# Substitutions in a minibinder against an MmcQ/YjbR family protein

The target is an MmcQ/YjbR family DNA-binding protein from Demequina. The site spans several strands and neighbouring loops, rich in aromatic and basic side chains.

Target sequence: MDAQLPAVDAWIADALAALPGAVTVPYPDWGSQTFQVGGKHFGRLGTAPGGERIVTLKGDPDVNSSLVQRYAAVTPGYYANKRLWISIAIDEASVPRELVLEALESAYAIVRASLPKRVQAELE

Starting binder, 67 residues: MSARLRRIVRRAVREIAEETGFDLEALLAFYEFFASDVEEEEDFYDFIREVNELMREKAREKRRREQ

In silico complex, binder last:
Amino acid sequence: MDAQLPAVDAWIADALAALPGAVTVPYPDWGSQTFQVGGKHFGRLGTAPGGERIVTLKGDPDVNSSLVQRYAAVTPGYYANKRLWISIAIDEASVPRELVLEALESAYAIVRASLPKRVQAELE
Amino acid sequence: MSARLRRIVRRAVREIAEETGFDLEALLAFYEFFASDVEEEEDFYDFIREVNELMREKAREKRRREQ
Repeated sequence: MDAQLPAVDAWIADALAALPGAVTVPYPDWGSQTFQVGGKHFGRLGTAPGGERIVTLKGDPDVNSSLVQRYAAVTPGYYANKRLWISIAIDEASVPRELVLEALESAYAIVRASLPKRVQAELE
Repeated sequence: MSARLRRIVRRAVREIAEETGFDLEALLAFYEFFASDVEEEEDFYDFIREVNELMREKAREKRRREQ
């Protein structure tokens, strides 16, 4: 079985390594690298319908709405709840890496906070 | 996610697994993670339709690479 799996960019991988308990779980058949904590997704690297590379991340709905309005490269999340997830086209020159990294950290924090308290304690 | 919505997800996953040949457990994990955030039934069916289209496209890509 042949599959295409996008490599996780080093600057994203470095940020993930700094998040306690965060892991990347690949889905090669779908070309997706998923970011998980405590068995729950907080993001993924994949491709949009047009073929561009996207990082799709869970976020606060009001923050998500603001980012979509502010950045052309940010859209409601592909293949996800459109209020709770955004997709960021990470190869666009207009996208600061800090935007992606701040959103990644926020996604992690949101999903980590949703875990049972005993699971959260094990991550610290 | 309600018991009813969970049953709908599992039925959709079994159908798409049979159609595409993708691993059932991997599909369940993918669909159930994202479906758990859906609060409205209408949004739920839009989500399912969108992800089904993705899985069908990925299955077509796999078949083309195997030819």

The binder meets this surface mainly through helices 2 and 3 and the loop between them. All structures and effects described here are computed predictions, untested by experiment.

## Round 1: Phe33Gly, Val38Ile

The binder receives glycine in place of Phe33, which rests on target Lys40 and His41, and isoleucine in place of Val38, which grazes target Asn81. Predicted binding is greatly improved, and both substitutions are kept.

Ile38 packs against target Asn81, and binder Phe30 gains target Tyr27, Ser32 and Thr34. Removing the ring may let helix 2 settle closer, although either substitution could be responsible.

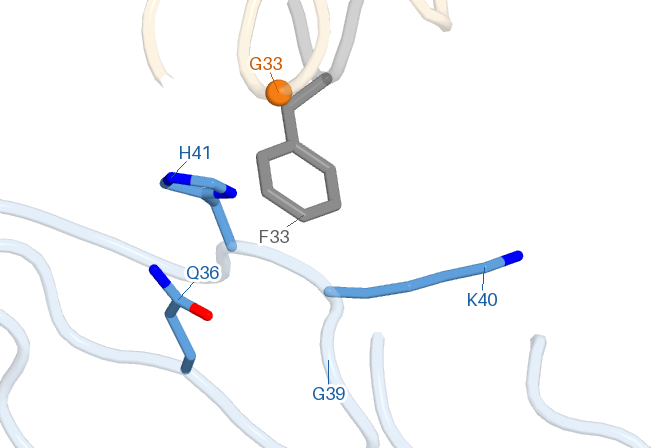
Glycine (orange) in place of Phe33 (gray), with target Lys40 and His41 in blue. In every panel, a dashed line is a polar contact in that particular model; a bond that most other predictions lack is treated as absent in the text.

## Round 2: Met55Ile, Glu66Gln

Helix 3 takes isoleucine in place of Met55, which touches target Trp30, and glutamine in place of Glu66, which has no steady partner. The pair is expected to hurt. Ile55 still reaches that tryptophan, so the contacts do not explain the loss.

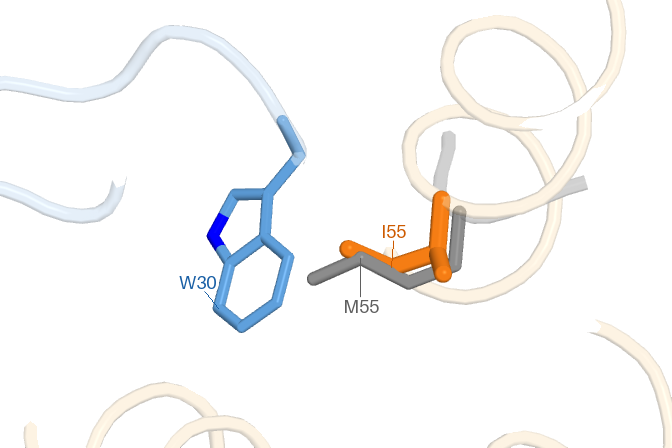
Isoleucine in place of Met55, beside target Trp30.

## Round 3: Ala29Ile, Phe34His, Lys62Leu

Isoleucine goes in place of Ala29, histidine in place of Phe34 and leucine in place of Lys62. The alanine touches target Tyr27, the phenylalanine lies against target Thr34, His41, Arg44 and Trp85, and the lysine pairs with target Asp29. This variant comes out far behind in the prediction.

His34 hydrogen-bonds to target His41 and Arg44, but the salt bridge is gone and Ile29 makes only glancing contact. The new bonds apparently cannot compensate.

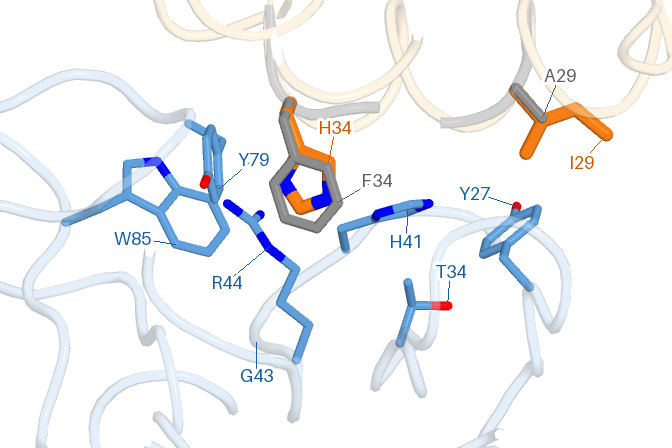
Histidine in place of Phe34 and isoleucine in place of Ala29, near target Tyr27, His41 and Arg44.

## Round 4: Leu54Val, Glu61Asn, Arg65Trp

Helix 3 gets valine in place of Leu54, which touches target Tyr79, asparagine in place of the unengaged Glu61, and tryptophan in place of Arg65, which hydrogen-bonds to target Gln4. Predicted binding is reduced. Trp65 finds no steady partner, and the shorter valine may cover the tyrosine less well.

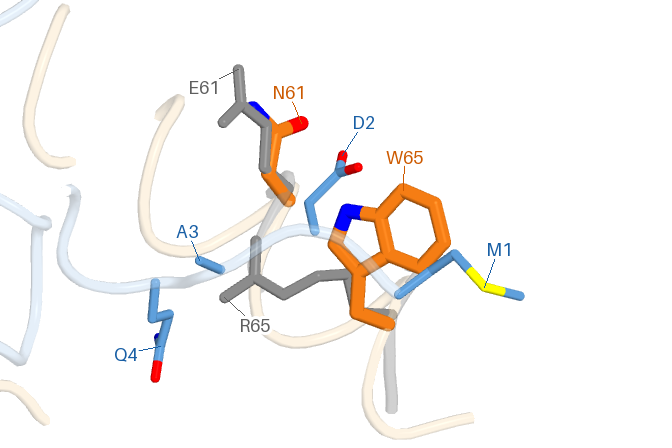
Tryptophan in place of Arg65 and asparagine in place of Glu61, with target Met1 through Gln4.

## Round 5: Asp37Glu, Glu39Asp, Glu50Arg

Here glutamate stands in place of Asp37, aspartate in place of the unengaged Glu39, and arginine in place of Glu50. From the binder's loop, Asp37 bonds to target Lys58, Asn81 and Trp85, while Glu50 pairs with target Lys82. The set is predicted to destabilize the complex.

The binder shifts, and Glu37 trades those partners for target Ser114. Arg50 brings positive charge beside target Lys82, probably turning attraction into repulsion.

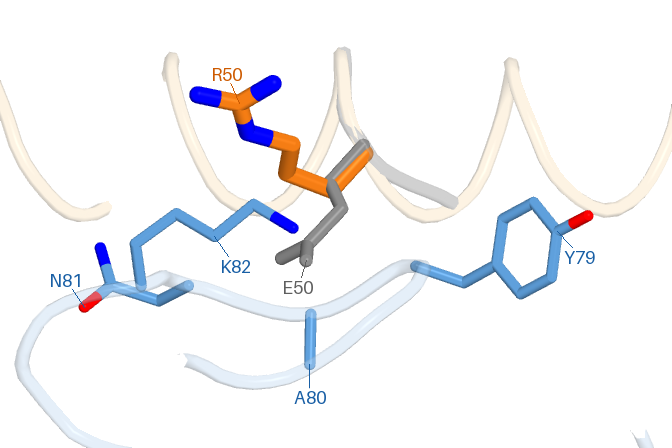
Arginine in place of Glu50 near target Tyr79 and Lys82, with the old binder overlaid on the new pose.

## Round 6: Phe34Met, Lys62Arg

Next comes methionine in place of Phe34, in the patch around target Arg44, with arginine in place of Lys62, the partner of target Asp29. Predicted binding is essentially unchanged. Met34 retains only target Arg44 and the salt bridge lapses, suggesting that neither ring nor bridge is essential.

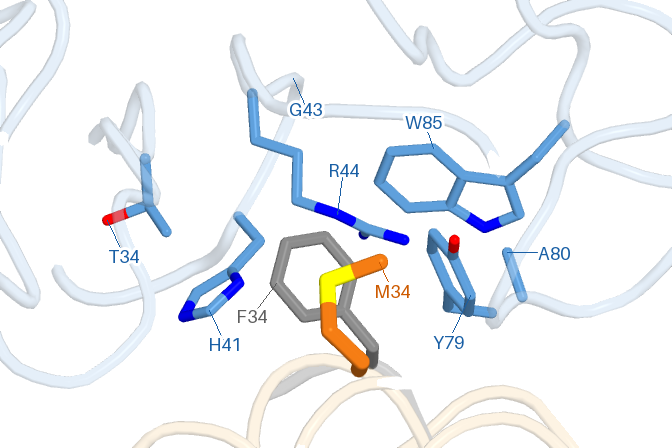
Methionine in place of Phe34, with target His41, Arg44 and Trp85.

## Round 7: Glu39Asp, Lys58Trp

This round puts aspartate in place of the unengaged Glu39 and tryptophan in place of binder Lys58, which contacts target Trp30 and Thr47. It comes out behind in the prediction. Asp39 gains a salt bridge to target Arg83, while Trp58 lies against target Trp30 and Gly31 without the lysine's hydrogen bond. Its bulk may fit poorly there.

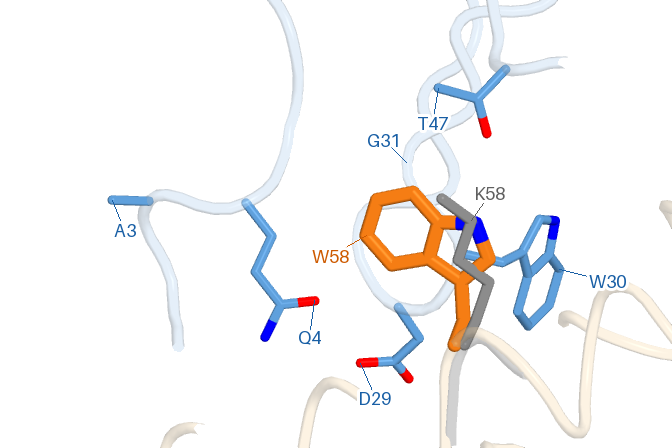
Tryptophan in place of binder Lys58, near target Trp30, Gly31 and Thr47.

## Round 8: Met55Leu, Lys62Arg

Leucine is tried in place of Met55, on target Trp30, with arginine in place of Lys62, opposite target Asp29. Together they are expected to hurt. Leu55 keeps its contact, while Arg62 loses the salt bridge. Since round 6 tolerates that arginine, I suspect flexible methionine fits the tryptophan better than branched leucine or isoleucine.

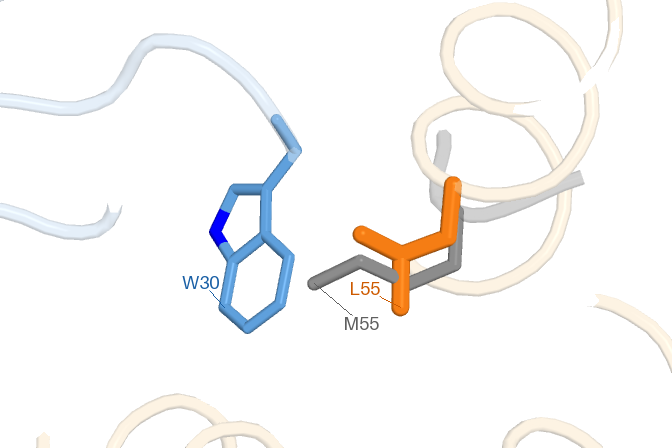
Leucine in place of Met55, beside target Trp30.

## Round 9: Ser36Glu, Glu57Arg

Two binder positions without steady target contacts change, with glutamate in place of Ser36 and arginine in place of Glu57. The pair is predicted to stabilize the complex and joins the best design so far.

Glu36 forms a salt bridge with target Lys40, and Arg57 hydrogen-bonds to target Thr47 and the backbone of Ala48. Either could supply the gain.

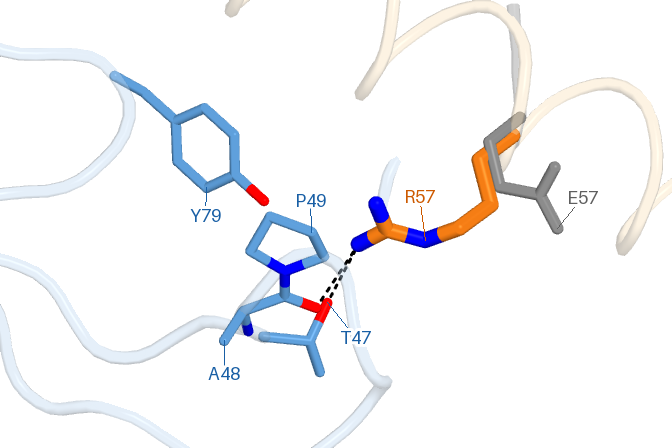
Arginine in place of Glu57, with target Thr47, Ala48 and Pro49.

## Round 10: Phe34Met, Glu53Ala

Methionine returns in place of Phe34, against target Arg44 and its neighbours, with alanine in place of the unengaged Glu53. The variant comes out about level in the prediction. Met34 again touches less of the target at little apparent cost, and Ala53 stays clear.

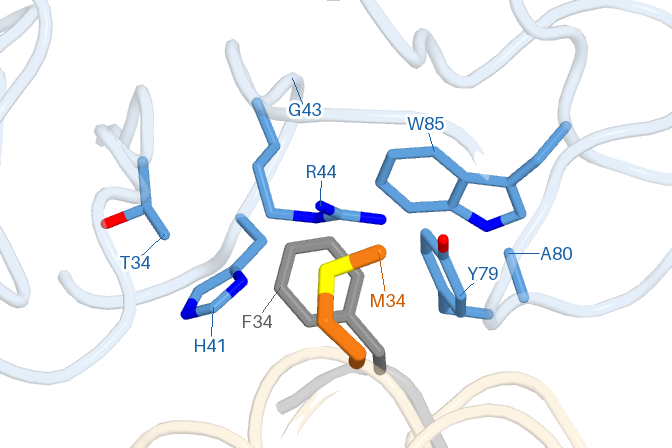
Methionine in place of Phe34, near target Thr34, Arg44 and Trp85.

## Round 11: Phe34Met, Phe44Val

At the same patch, methionine in place of Phe34 now accompanies valine in place of binder Phe44, which lies outside the interface. Predicted binding is about the same, and neither is adopted here. Met34 touches target His41 and Arg44, while Val44 has no steady partner.

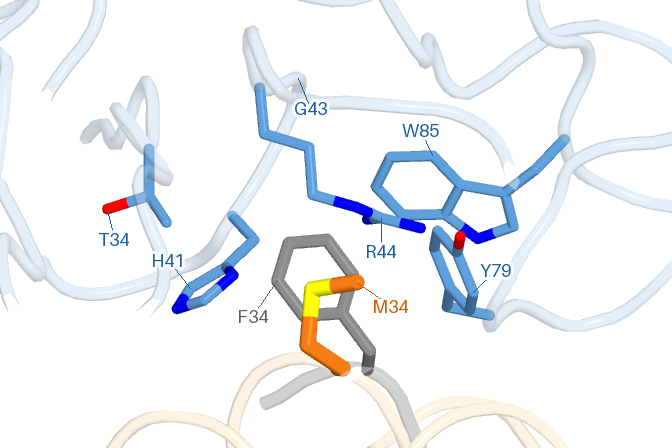
Methionine in place of Phe34, beside target His41 and Arg44.

## Round 12: Phe34Met, Phe44Val, Lys58Ala

Those two substitutions recur, plus alanine in place of binder Lys58, which rests on target Trp30 and hydrogen-bonds to target Thr47. The trio comes out ahead in the prediction and is carried forward.

Comparison with round 11 credits the alanine, at least in this background. It gives up the hydrogen bond yet still touches the tryptophan, so a small side chain may fit more comfortably.

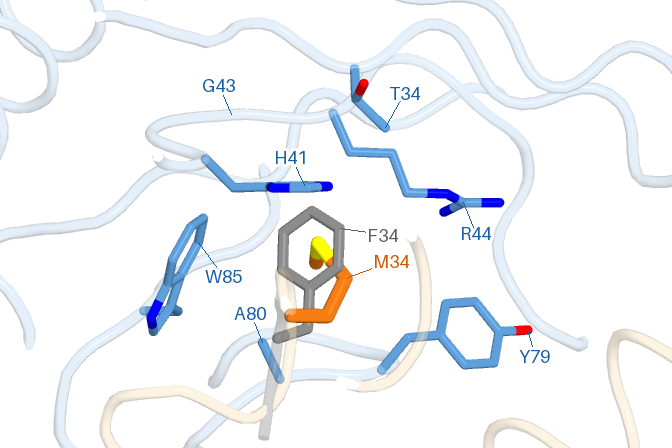
Methionine in place of Phe34, with target His41, Arg44 and Ala80.

## Round 13: Ala26Ser, Arg57Ser

Serine goes in place of both Ala26, on target Tyr27, and Arg57, now bonded to target Thr47 and Pro49. Little change in binding is expected. Ser26 keeps its contact, while Ser57 lets go. The arginine's bonds may be worth little, or a restored bridge from binder Lys62 to target Asp29 may compensate.

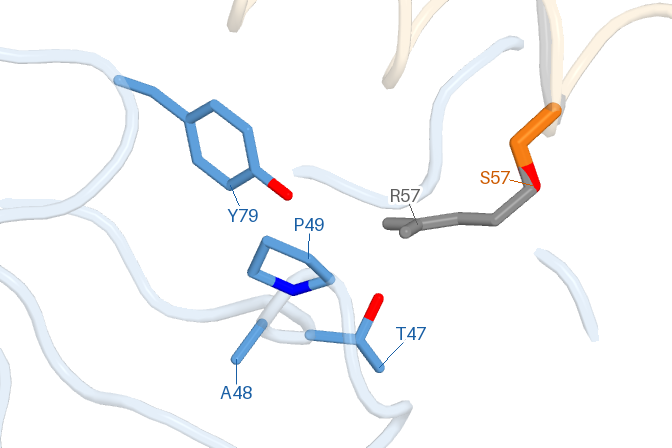
Serine in place of Arg57, with target Thr47 and Pro49.

## Round 14: Leu5Glu, Ile38Ser, Glu53Ala

The binder takes glutamate in place of Leu5, serine in place of Ile38 and alanine in place of Glu53. Only the isoleucine steadily touches the target, at Asn81. Predicted binding is reduced.

Ser38 merely brushes that asparagine, and binder Asp37 loses some contact with it, although binder Glu39 gains a bond there. Looser loop packing is a plausible cause, but Glu5 could also disturb helix 1.

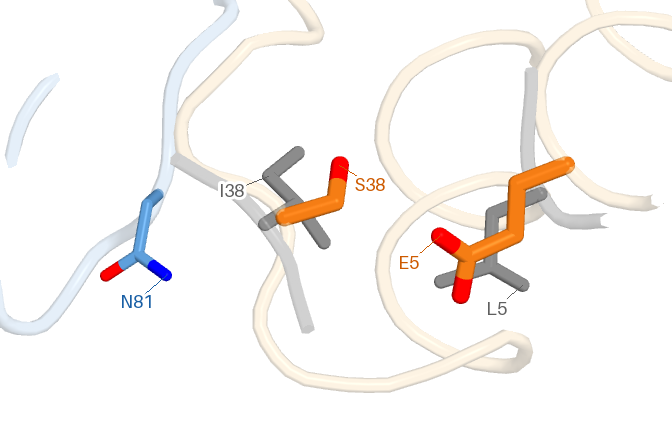
Serine in place of Ile38 and glutamate in place of Leu5, with target Asn81.

## Round 15: Leu27Trp, Gly33His, Arg65Trp

Tryptophan appears in place of both Leu27, on target Trp30, and Arg65, now skimming target Asp2 and Gln4, with histidine in place of Gly33, near target His41. The combination is expected to hurt badly.

Trp27 and His33 pack against the same neighbours and Trp65 disengages, while binder Phe22, Ala26 and Phe30 lose contacts. Added bulk may prop helix 2 away, consistent with round 1.

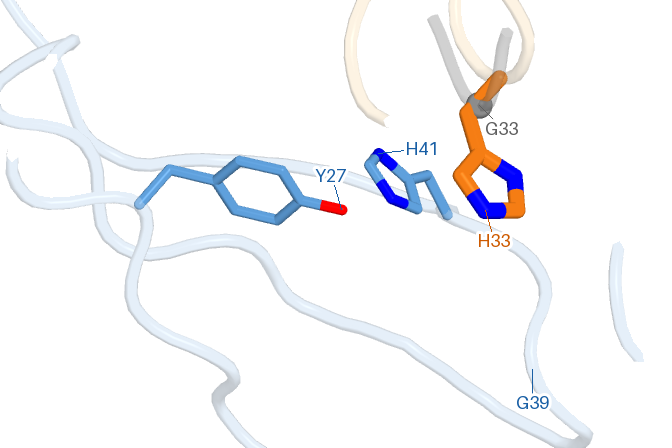
Histidine in place of Gly33, near target Tyr27 and His41.

## Round 16: Val51Ala, Arg65Lys

Helix 3 receives alanine in place of Val51, on target Tyr79, and lysine in place of Arg65, loosely against target Asp2 and Gln4. The prediction hardly moves. Ala51 only grazes the tyrosine and Lys65 has no steady partner, so both original contacts look secondary.

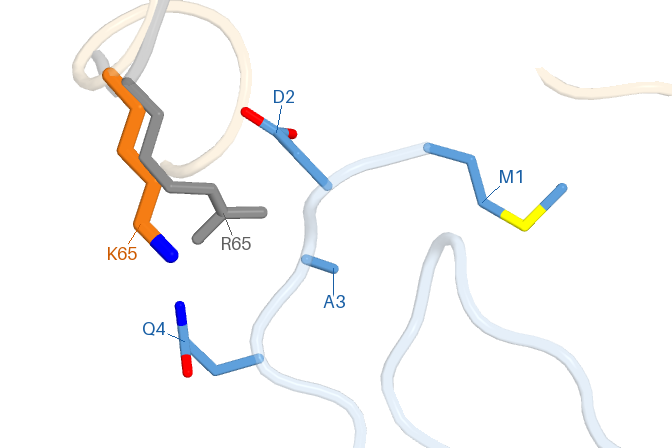
Lysine in place of Arg65, with target Asp2 and Gln4.

## Round 17: Asp37Leu, Arg65Thr

Leucine goes in place of Asp37, the partner of target Lys58, Asn81 and Trp85, and threonine in place of Arg65, near target Gln4. Predicted binding is sharply reduced.

The binder shifts, leaving Leu37 against target Ser114. Leucine cannot make the salt bridge, and the longer glutamate also loses it in round 5, so both charge and reach probably matter.

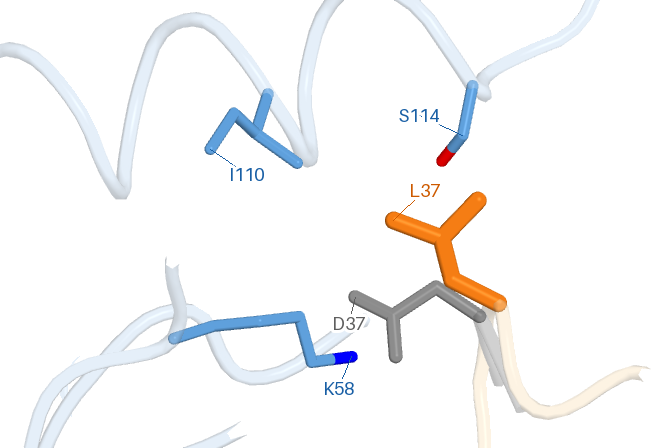
Leucine in place of Asp37 with target Lys58 and Ser114, the old binder overlaid on the new pose.

## Round 18: Phe30Leu, Met55Trp, Ala58Ile

Around target Trp30, the binder gets leucine in place of Phe30, tryptophan in place of Met55 and isoleucine in place of Ala58. The phenylalanine also spans target Tyr27, Ser32, Thr34 and Arg44. This set is predicted to destabilize the complex severely.

All still touch target Trp30, but Leu30 misses target Ser32, Thr34 and Arg44. Lost coverage and crowding from helix 3 may both contribute.

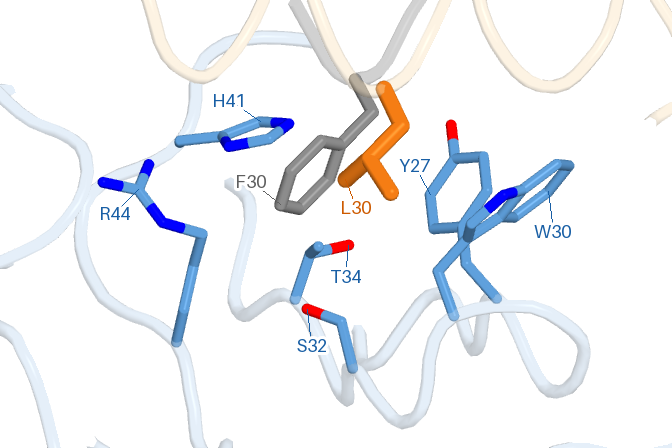
Leucine in place of Phe30, with target Tyr27, Trp30, Ser32, Thr34 and Arg44.

## Round 19: Leu27Tyr, Leu54Ala

Tyrosine stands in place of Leu27, on target Trp30, and alanine in place of Leu54, which bridges target Trp30 and Tyr79. The variant falls far behind in the prediction. Tyr27 keeps its contact, but Ala54 reaches only target Tyr79, possibly leaving a hydrophobic gap. The larger, more polar Tyr27 may share the blame.

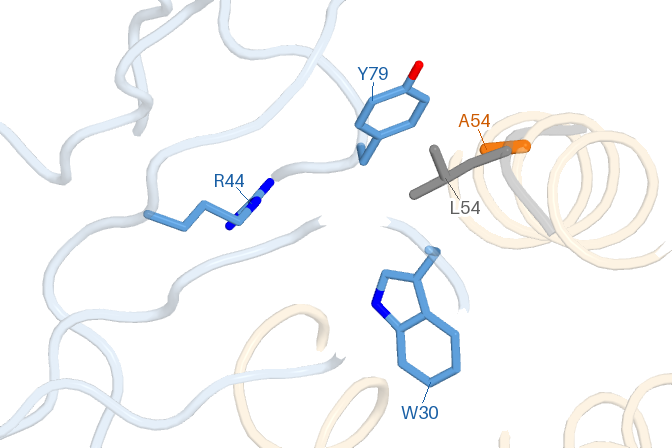
Alanine in place of Leu54, with target Trp30 and Tyr79.

## The resulting design and what the target favors

The best design overall is that of round 12, with predicted binding greatly improved over the start. It carries Gly33, Met34, Glu36, Ile38, Val44, Arg57 and Ala58.

Final binder: MSARLRRIVRRAVREIAEETGFDLEALLAFYEGMAEDIEEEEDVYDFIREVNELMRRAAREKRRREQ

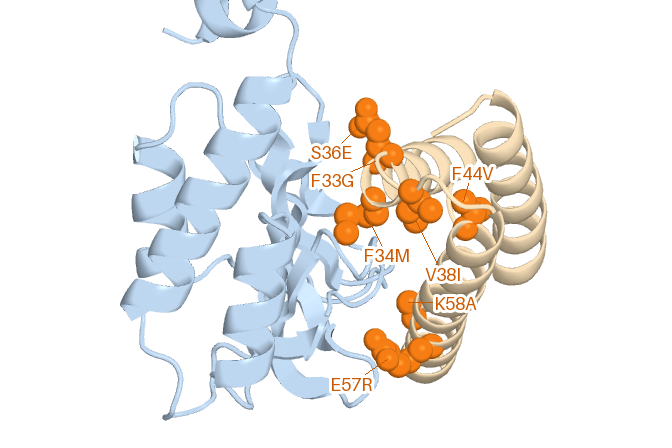
The final complex, with the target pale blue, the binder pale orange and side chains that differ from the start as orange spheres.

The predictions favor a closely fitted hydrophobic face around target Trp30 and Tyr79. On the binder, that means phenylalanine at 30, leucines at 27 and 54, methionine at 55, and small residues at 33 and 58. Position 34 accepts phenylalanine or methionine.

They also favor acids facing the target's lysines: binder Asp37 for target Lys58, Glu50 for target Lys82 and Glu36 for target Lys40, with Ile38 packed against target Asn81. Most of these preferences are inferred from combined substitutions. With that caution, the predictions argue against added bulk at binder positions 27, 33 and 58, shorter side chains at 30 and 54, positive charge at 50, and replacing Asp37.